# Reading a Nanobody Interface on Acylphosphatase, One Substitution at a Time

The target is acylphosphatase from Candidatus Gottesmanbacteria; the binder is a nanobody. Residues are numbered sequentially along each chain.

Target sequence: MKRVRAHVFISGDVTGVGYRAWTVREATRLELKGWVRNADRNLVELVCEGAEDIVNKYIDICKNGPETSLVADIEVKWEKTGDDLAGFEIRY

Starting design: QVQLQESGGGLVQAGGSLRLSCAASGGTSSIKYMAWFRQAPGKAREFAAGILVRFGSTDYEDSVKGRFTISRDNAKNTMYLQMNSLKPEDTAVYYCAAIVERTVGPYDEEGAYDYWGKGTQVTVSS

Structure prediction before any mutation:
């Protein structure tokens, strides 16, 4: 099973609405590794690593977001996988 | 089909500067990521710098960090590479490249890229 790393940028009404906590819960359920942070007002940045099909599913989940959020746009940059991730956590 | 045209290459003394341009045309609304690769004589073509089209996040190979600056004018669909403090080791053909769709491989590898320019020569004399 091919492992991939996605670096994802998410804009919209996604800060201060529980979006990051929600992304951690979904990533943990899917056994993905990575991190998430508020990169700017209305911009969330995350890294997600795991099996290609699960990462793609997770990205689709992030496009929808929780009911409290409004995702306006999402962009993905693929990166080399590494050994630097242990779980999925919020970074500040 | 996306077409990419580089310009701005030339001969420059060590310590000098050049600015490269890459004009994109064709189906440019689908471009996700643009990059500069370079190929020195006798070497493989390698990633130098790249930029996410929509969000503007930039990436640099370690040997050019602090000396090269990538930028993009979205209205003109043109990417730029400002190259300062040039060294003889920067001598290479510089290629503009673009990612359009569904590439899951790493963006610092040439296999991720769908479209390539013909290249522009940069020569840095000592």

Every structure and every outcome below is computed from modelled complexes of the two proteins; none was measured in a laboratory.

## V53I + G105P

The first candidate changes the starting design at two places: V53I in the second binding loop (CDR2) and G105P in the third (CDR3). Predicted affinity decreases, so the starting design remains the best design so far. Before the change, V53 only grazes the target's E75, and G105 only grazes its W78. The model finds no reliable placement for the new side chains. Proline is far more rigid than glycine, which may disturb CDR3, but the pair cannot be separated.

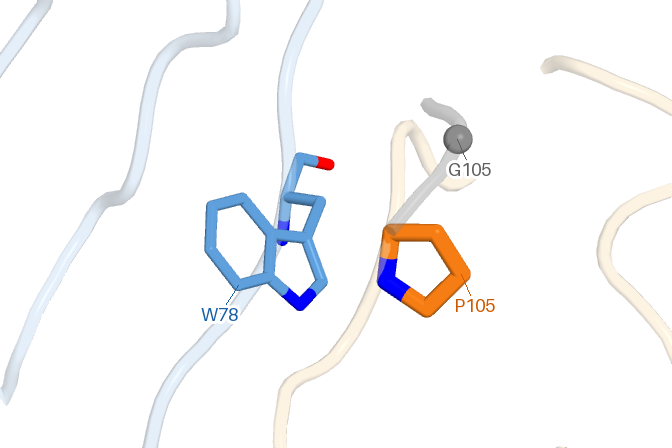
G105P in close-up, with the old side chain in gray, the new one in orange and the target's W78 in blue; the variant is laid onto the earlier design's pose. Each close-up shows one of several predicted models, with close polar atoms joined by dashes; the description keeps to bonds found in a majority of the models.

## D108Y

This candidate carries one substitution in CDR3, D108Y. It is predicted to bind more weakly, and D108 stays. The aspartate forms a salt bridge with the target's K80. Tyrosine instead rests against E79 and K80, and the pose shifts: S57 gains a hydrogen bond to K77, while L52 and R54 lose their packing on E75 and F55 loses its packing on D73. A likely reason is that the bulky ring replaces a charge pairing and displaces better-placed neighbors.

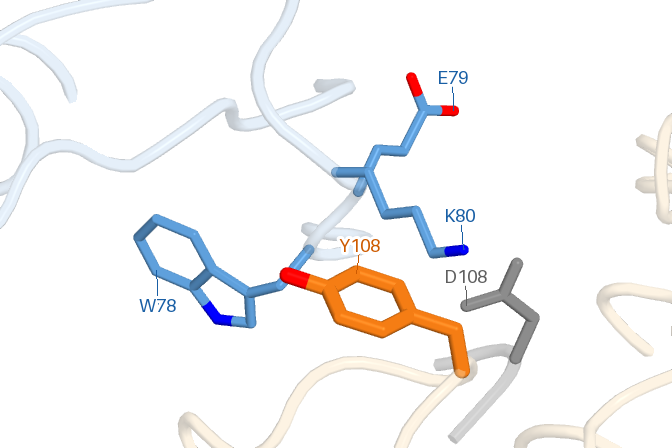
D108Y in close-up, with the target's W78, E79 and K80.

## D59N + Y107S

Here D59N in CDR2 is joined to Y107S in CDR3. Predicted binding is far weaker, and neither substitution is kept. In the best design so far, D59 packs on the target's K77 and forms a salt bridge with it. Y107 also packs on K77, as well as on W78; its side chain hydrogen-bonds to the backbone of V76, and its backbone pairs with that of W78. No trustworthy pose emerges for the replacements. Asparagine lacks aspartate's charge and serine lacks tyrosine's ring, so both losses may matter, in unknown shares.

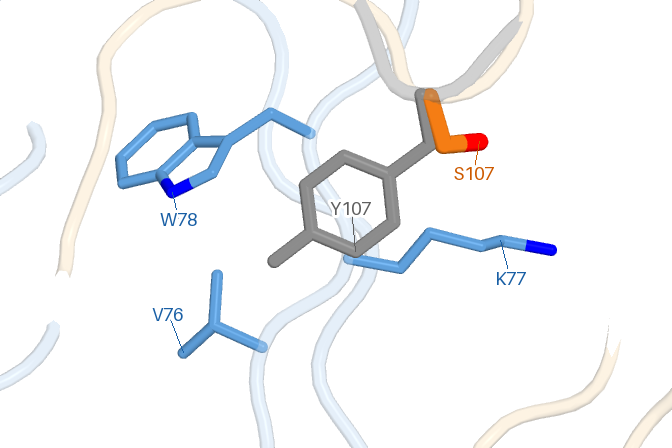
Y107S in close-up, laid onto the earlier design's pose, with the target's V76, K77 and W78.

## R54Y

The next candidate tests R54Y in CDR2. Predicted affinity is about the same, and the arginine stays in the best design so far. R54 has a salt bridge with the target's D73 and packs on E75. Tyrosine gives up the salt bridge but hydrogen-bonds to D73 and packs on it, while its backbone hydrogen-bonds to E75. Elsewhere, Y107 exchanges its packing on W78 for packing on E79. Tyrosine's polar group may roughly make up for the lost charge.

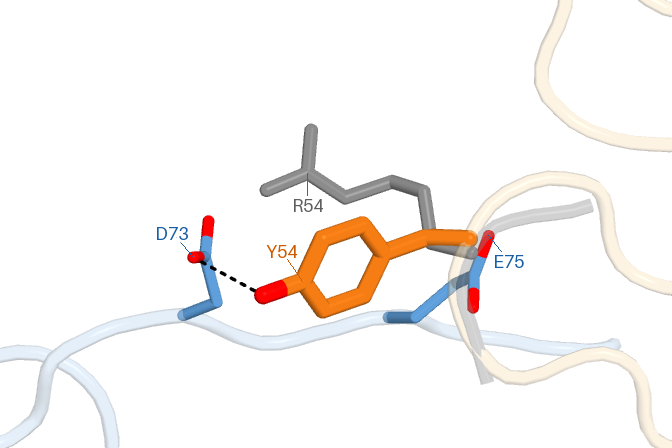
R54Y in close-up, with the target's D73 and E75.

## Y33L + E109G

Two substitutions come together: Y33L in the first binding loop (CDR1) and E109G in CDR3. The result is a large predicted loss, and both original residues remain. Y33 lays its ring against the target's K77, while E109 packs on K80 and forms a salt bridge with it. The modelled positions of the new residues are too uncertain to interpret. Leucine removes an aromatic ring and glycine removes an entire charged side chain, so either could contribute.

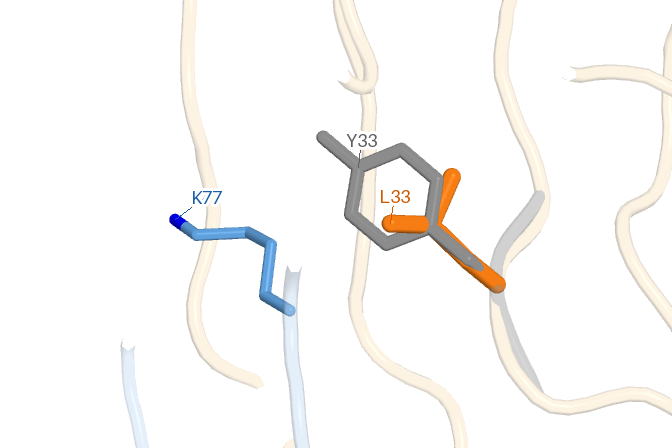
Y33L in close-up, laid onto the earlier design's pose, with the target's K77.

## V104T

This candidate makes a single CDR3 substitution, V104T. Predicted affinity rises by a large margin, and the threonine is carried forward in a new best design so far. Valine packs on the target's V4, E52 and W78. Threonine keeps the packing on E52 and W78, gives up V4, and adds hydrogen bonds to K2 and E52. F55 also gains contact with I10. Threonine is close to valine in size but carries a hydroxyl group, which probably suits the polar and charged residues here.

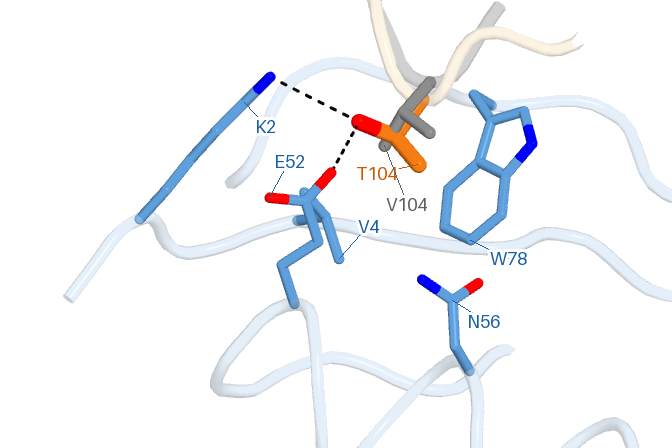
V104T in close-up, with the target's K2, V4, E52, N56 and W78.

## R54S + D108N

With T104 in place, R54S in CDR2 is combined with D108N in CDR3. Predicted binding is essentially unchanged, and the pair is not adopted. R54 had bridged to the target's D73, packed on E75 and made a backbone hydrogen bond to E75; S54 only brushes E75. D108 had a salt bridge with K80, whereas N108 holds no lasting contact. S57 gains a hydrogen bond to K77 and R102 gains one to N56, but L52, F55 and E109 each lose a contact. The gains may offset the losses, though the contacts do not settle the matter.

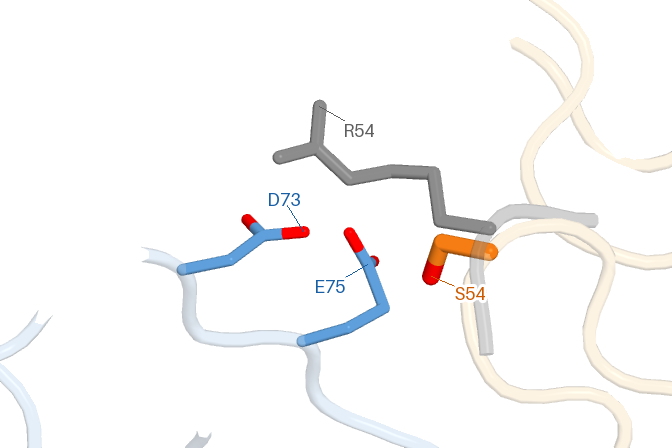
R54S in close-up, with the target's D73 and E75.

## D108T + Y113F

Both substitutions lie in CDR3: D108T and Y113F. Predicted affinity increases plainly, and both are carried forward. T108 gives up the salt bridge with the target's K80 and only skims that residue; position 113 has no steady target contact before or after. Meanwhile, R54 adds a salt bridge with E75, and S57 adds a hydrogen bond to K77. F55 loses its packing on I10 and its backbone hydrogen bond to E75, and R54 loses its own backbone bond there. The new CDR2 contacts may explain the gain, but nothing shows which substitution is responsible.

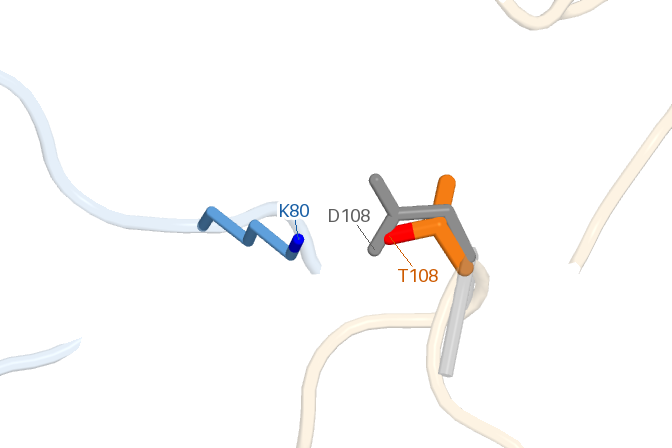
D108T in close-up, with the target's K80.

## R54K + R102D

This candidate pairs R54K in CDR2 with R102D in CDR3. It is predicted to bind more weakly, and both arginines stay. In the best design so far, R54 forms salt bridges with the target's D73 and E75, and its side chain hydrogen-bonds to the backbone of I74. Lysine keeps the D73 bridge and packs on both acids, but loses the E75 bridge and the I74 bond. D102 exchanges a hydrogen bond to N56 for one to W78. Having the same charge evidently does not make lysine an equal substitute in the model, although R102D may share the blame.

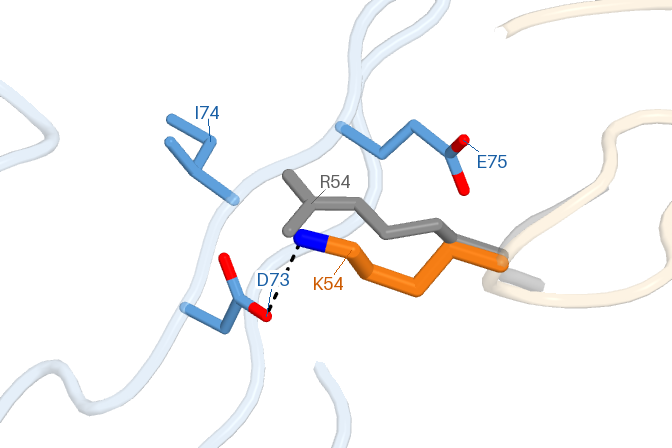
R54K in close-up, with the target's D73, I74 and E75.

## Y33I + S57M

Now Y33I in CDR1 is joined to S57M in CDR2. Predicted affinity falls sharply, and neither is adopted. Y33 packs on the target's K77; S57 packs on F9 and hydrogen-bonds to K77. The model gives no dependable view of the replacements. Isoleucine has no aromatic ring, and methionine cannot repeat serine's side-chain hydrogen bonding, so K77 may lose two partners at once.

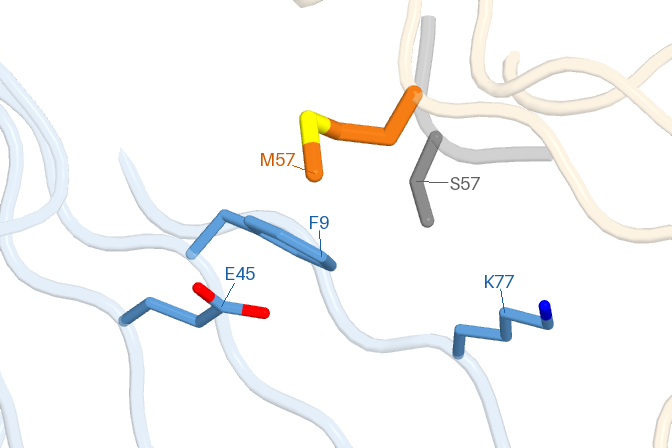
S57M in close-up, with the target's F9, E45 and K77.

## T103M

A lone CDR3 substitution follows, T103M. Predicted binding is much weaker, so T103 stays. Its recorded contact is a hydrogen bond from its backbone to the target's W78, something methionine could also make in principle. No confident placement of M103 is available. The larger side chain may keep the loop from settling as before, but the contacts alone do not prove it.

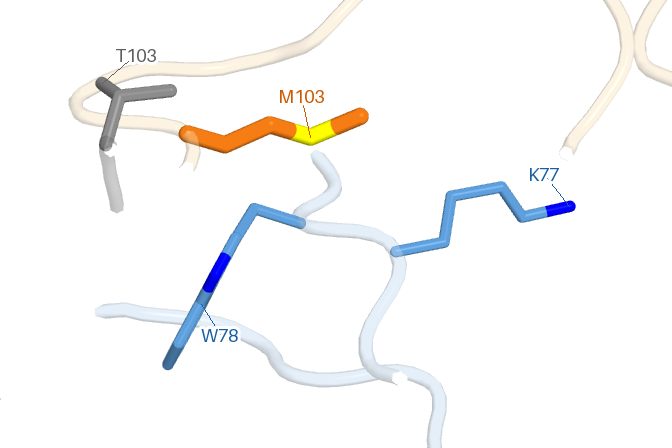
T103M in close-up, laid onto the earlier design's pose, with the target's K77 and W78.

## D59V + Y107E

Positions 59 and 107 change together again, this time as D59V + Y107E. The predicted loss is large, and both original residues are retained. D59 still bridges to the target's K77, despite sitting near the like-charged E79, and Y107 still contacts V76, K77 and W78. Where the new side chains settle is unclear. Valine cannot pair with a lysine's charge, and glutamate brings no aromatic surface to W78; the two effects remain entangled.

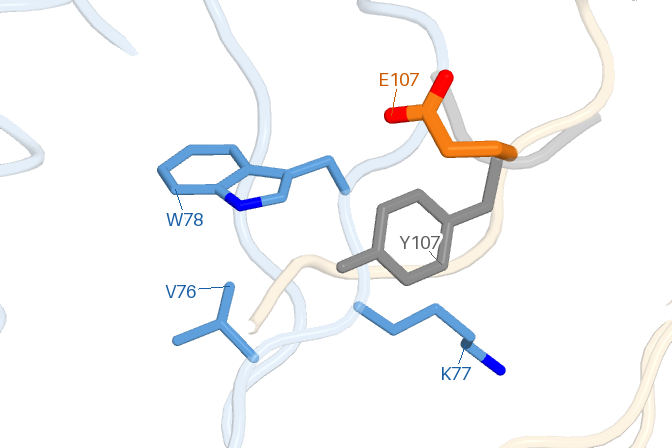
Y107E in close-up, laid onto the earlier design's pose, with the target's V76, K77 and W78.

## Y107I

This candidate changes position 107 alone, with Y107I. It is predicted to bind far more weakly, and the tyrosine stays. Isoleucine still packs on the target's K77 and keeps the backbone pairing with W78. It loses the side-chain hydrogen bond to the backbone of V76 and the packing on W78, while R54 loses its contacts with the I74 backbone and its salt bridge with E75. Greasy bulk alone seems insufficient here: tyrosine offers both a ring and a polar group.

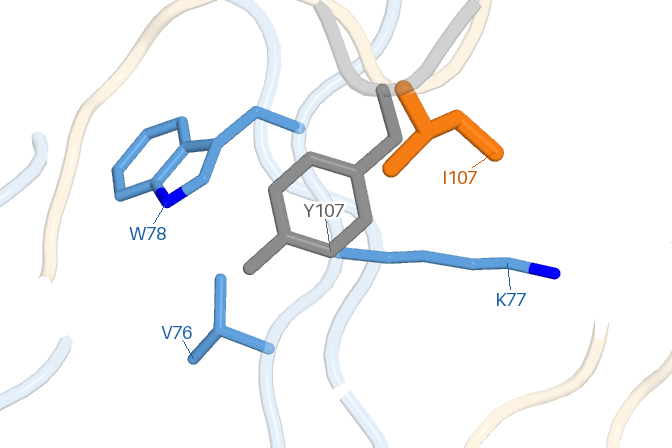
Y107I in close-up, with the target's V76, K77 and W78.

## F55S + P106L

F55S in CDR2 and P106L in CDR3 are tested together. Predicted affinity drops heavily, and both are set aside. F55 packs on the target's F9, S11, L43, D73 and E75, while P106 packs on E79 and K80. The new arrangement cannot be read with confidence. Serine is too small to replace phenylalanine's broad nonpolar surface, a probable part of the loss, but P106L could also contribute.

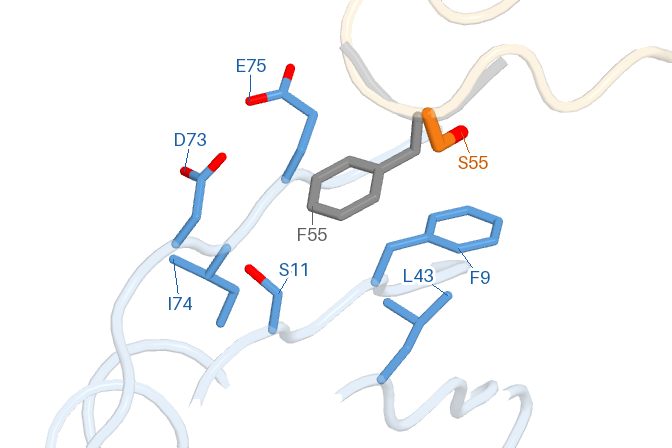
F55S in close-up, laid onto the earlier design's pose, with the target's F9, S11, L43, D73, I74 and E75.

## R54F

Position 54 is now tested alone, with R54F. Predicted affinity decreases, and R54 remains. Phenylalanine packs on the target's D73 and E75, and its backbone hydrogen-bonds to E75. F55 also gains packing on I74 and a backbone bond to E75. What disappears is both salt bridges and the side-chain bond to the I74 backbone. An uncharged, nonpolar ring is probably a poor exchange beside two acids.

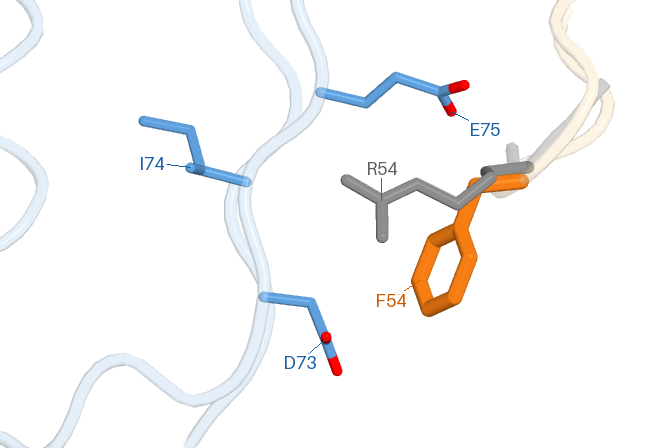
R54F in close-up, with the target's D73, I74 and E75.

## R54S + F55L

Two neighboring CDR2 residues change at once: R54S and F55L. Predicted binding is far weaker, and neither is kept. R54 serves the acidic D73 and E75 of the target, while F55 covers F9, S11 and L43 as well as those acids. The model offers no settled pose for S54 or L55. Leucine is nonpolar but not aromatic, so losing the ring may hurt; losing arginine's charge may add to it.

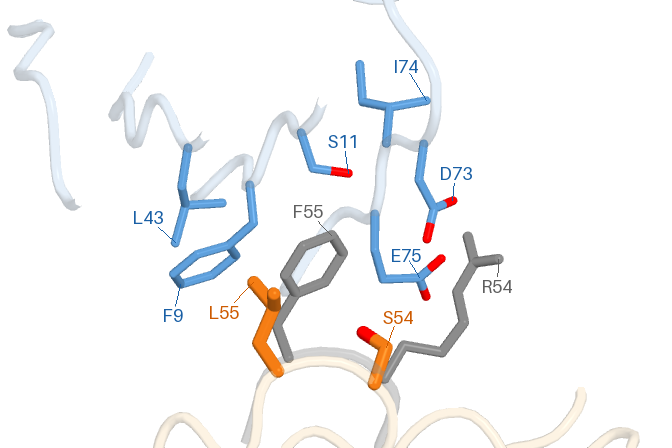
R54S and F55L in close-up, laid onto the earlier design's pose, with the target's F9, S11, L43, D73, I74 and E75.

## K32N + L52F

K32N in CDR1 accompanies L52F in CDR2. The candidate suffers a large predicted loss, and both original residues stay. K32 makes only slight contact with the target's E75, whereas L52 packs on F9, E75 and K77. The new contacts cannot be assigned reliably. Phenylalanine is larger than leucine and may crowd this site, but K32N prevents a firm conclusion.

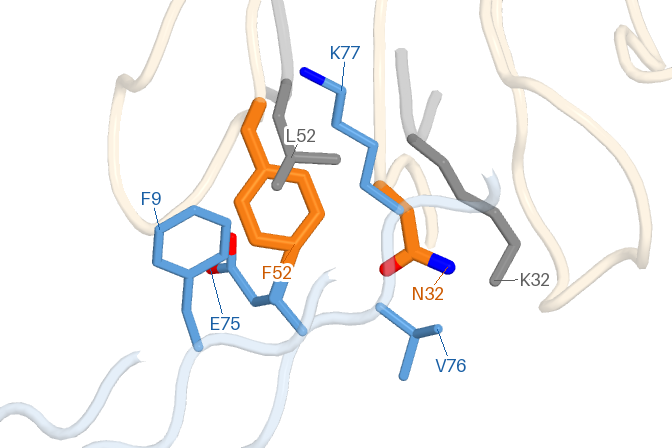
K32N and L52F in close-up, with the target's F9, E75, V76 and K77.

## F55K + T104V

The last candidate combines F55K in CDR2 with T104V in CDR3, which restores the starting residue at 104. Predicted affinity falls greatly, and the best design so far stands. F55 packs on the target's F9, S11, L43, D73 and E75; T104 hydrogen-bonds to E52 and packs on E52 and W78. No clear pose replaces these contacts. Lysine lacks the aromatic ring and valine lacks the hydroxyl, so both changes plausibly cost something.

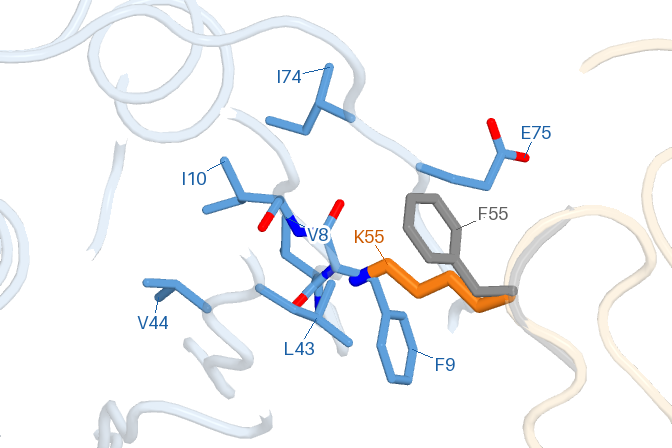
F55K in close-up, laid onto the earlier design's pose, with the target's V8, F9, I10, L43, V44, I74 and E75.

## The Final Design

The overall best is the design carrying V104T, D108T and Y113F, with a predicted affinity far above that of the starting design.

Final design: QVQLQESGGGLVQAGGSLRLSCAASGGTSSIKYMAWFRQAPGKAREFAAGILVRFGSTDYEDSVKGRFTISRDNAKNTMYLQMNSLKPEDTAVYYCAAIVERTTGPYTEEGAFDYWGKGTQVTVSS

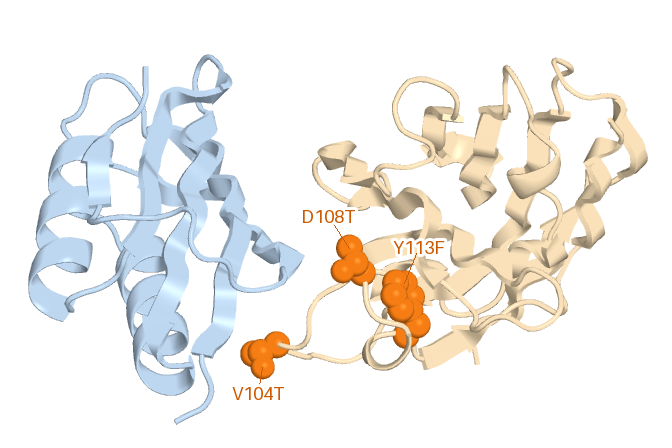
The whole final complex, with the target in pale blue, the binder in pale orange, and the side chains that differ from the start as orange spheres.

## What This Target Wants from a Binder

The predictions favor an aromatic residue at binder position 55, against the target's F9, S11 and L43. Serine, leucine and lysine all accompany large predicted losses there, though always alongside another substitution. Position 107 favors tyrosine, which reaches V76, K77 and W78; isoleucine alone is enough to cause a large predicted loss.

Around the target's K77, the predictions favor keeping Y33, S57 and D59: a ring, a small polar residue and a negative charge. The evidence comes only from paired substitutions, so each residue's share is uncertain. L52 is likewise best left alone, with the same caution.

Position 104 favors a small side chain that can hydrogen-bond, near E52 and W78; threonine's advantage over valine is the clearest single gain. At 103, threonine is preferred to methionine, even though the recorded contact comes from the backbone.

Position 54 depends on its surroundings. Tyrosine matches arginine in the starting design, and serine with D108N makes little difference once T104 is present. In the final design, where arginine engages both D73 and E75, phenylalanine alone weakens predicted binding, and lysine does so alongside R102D. Arginine is the safer choice there.

Finally, a salt bridge is not automatically worth keeping. D108 pairs with K80, yet threonine at 108, together with Y113F, accompanies a predicted gain, while bulky tyrosine brings a loss. The predictions favor a small residue at that edge, and advise against trading away the aromatic and polar contacts at the center.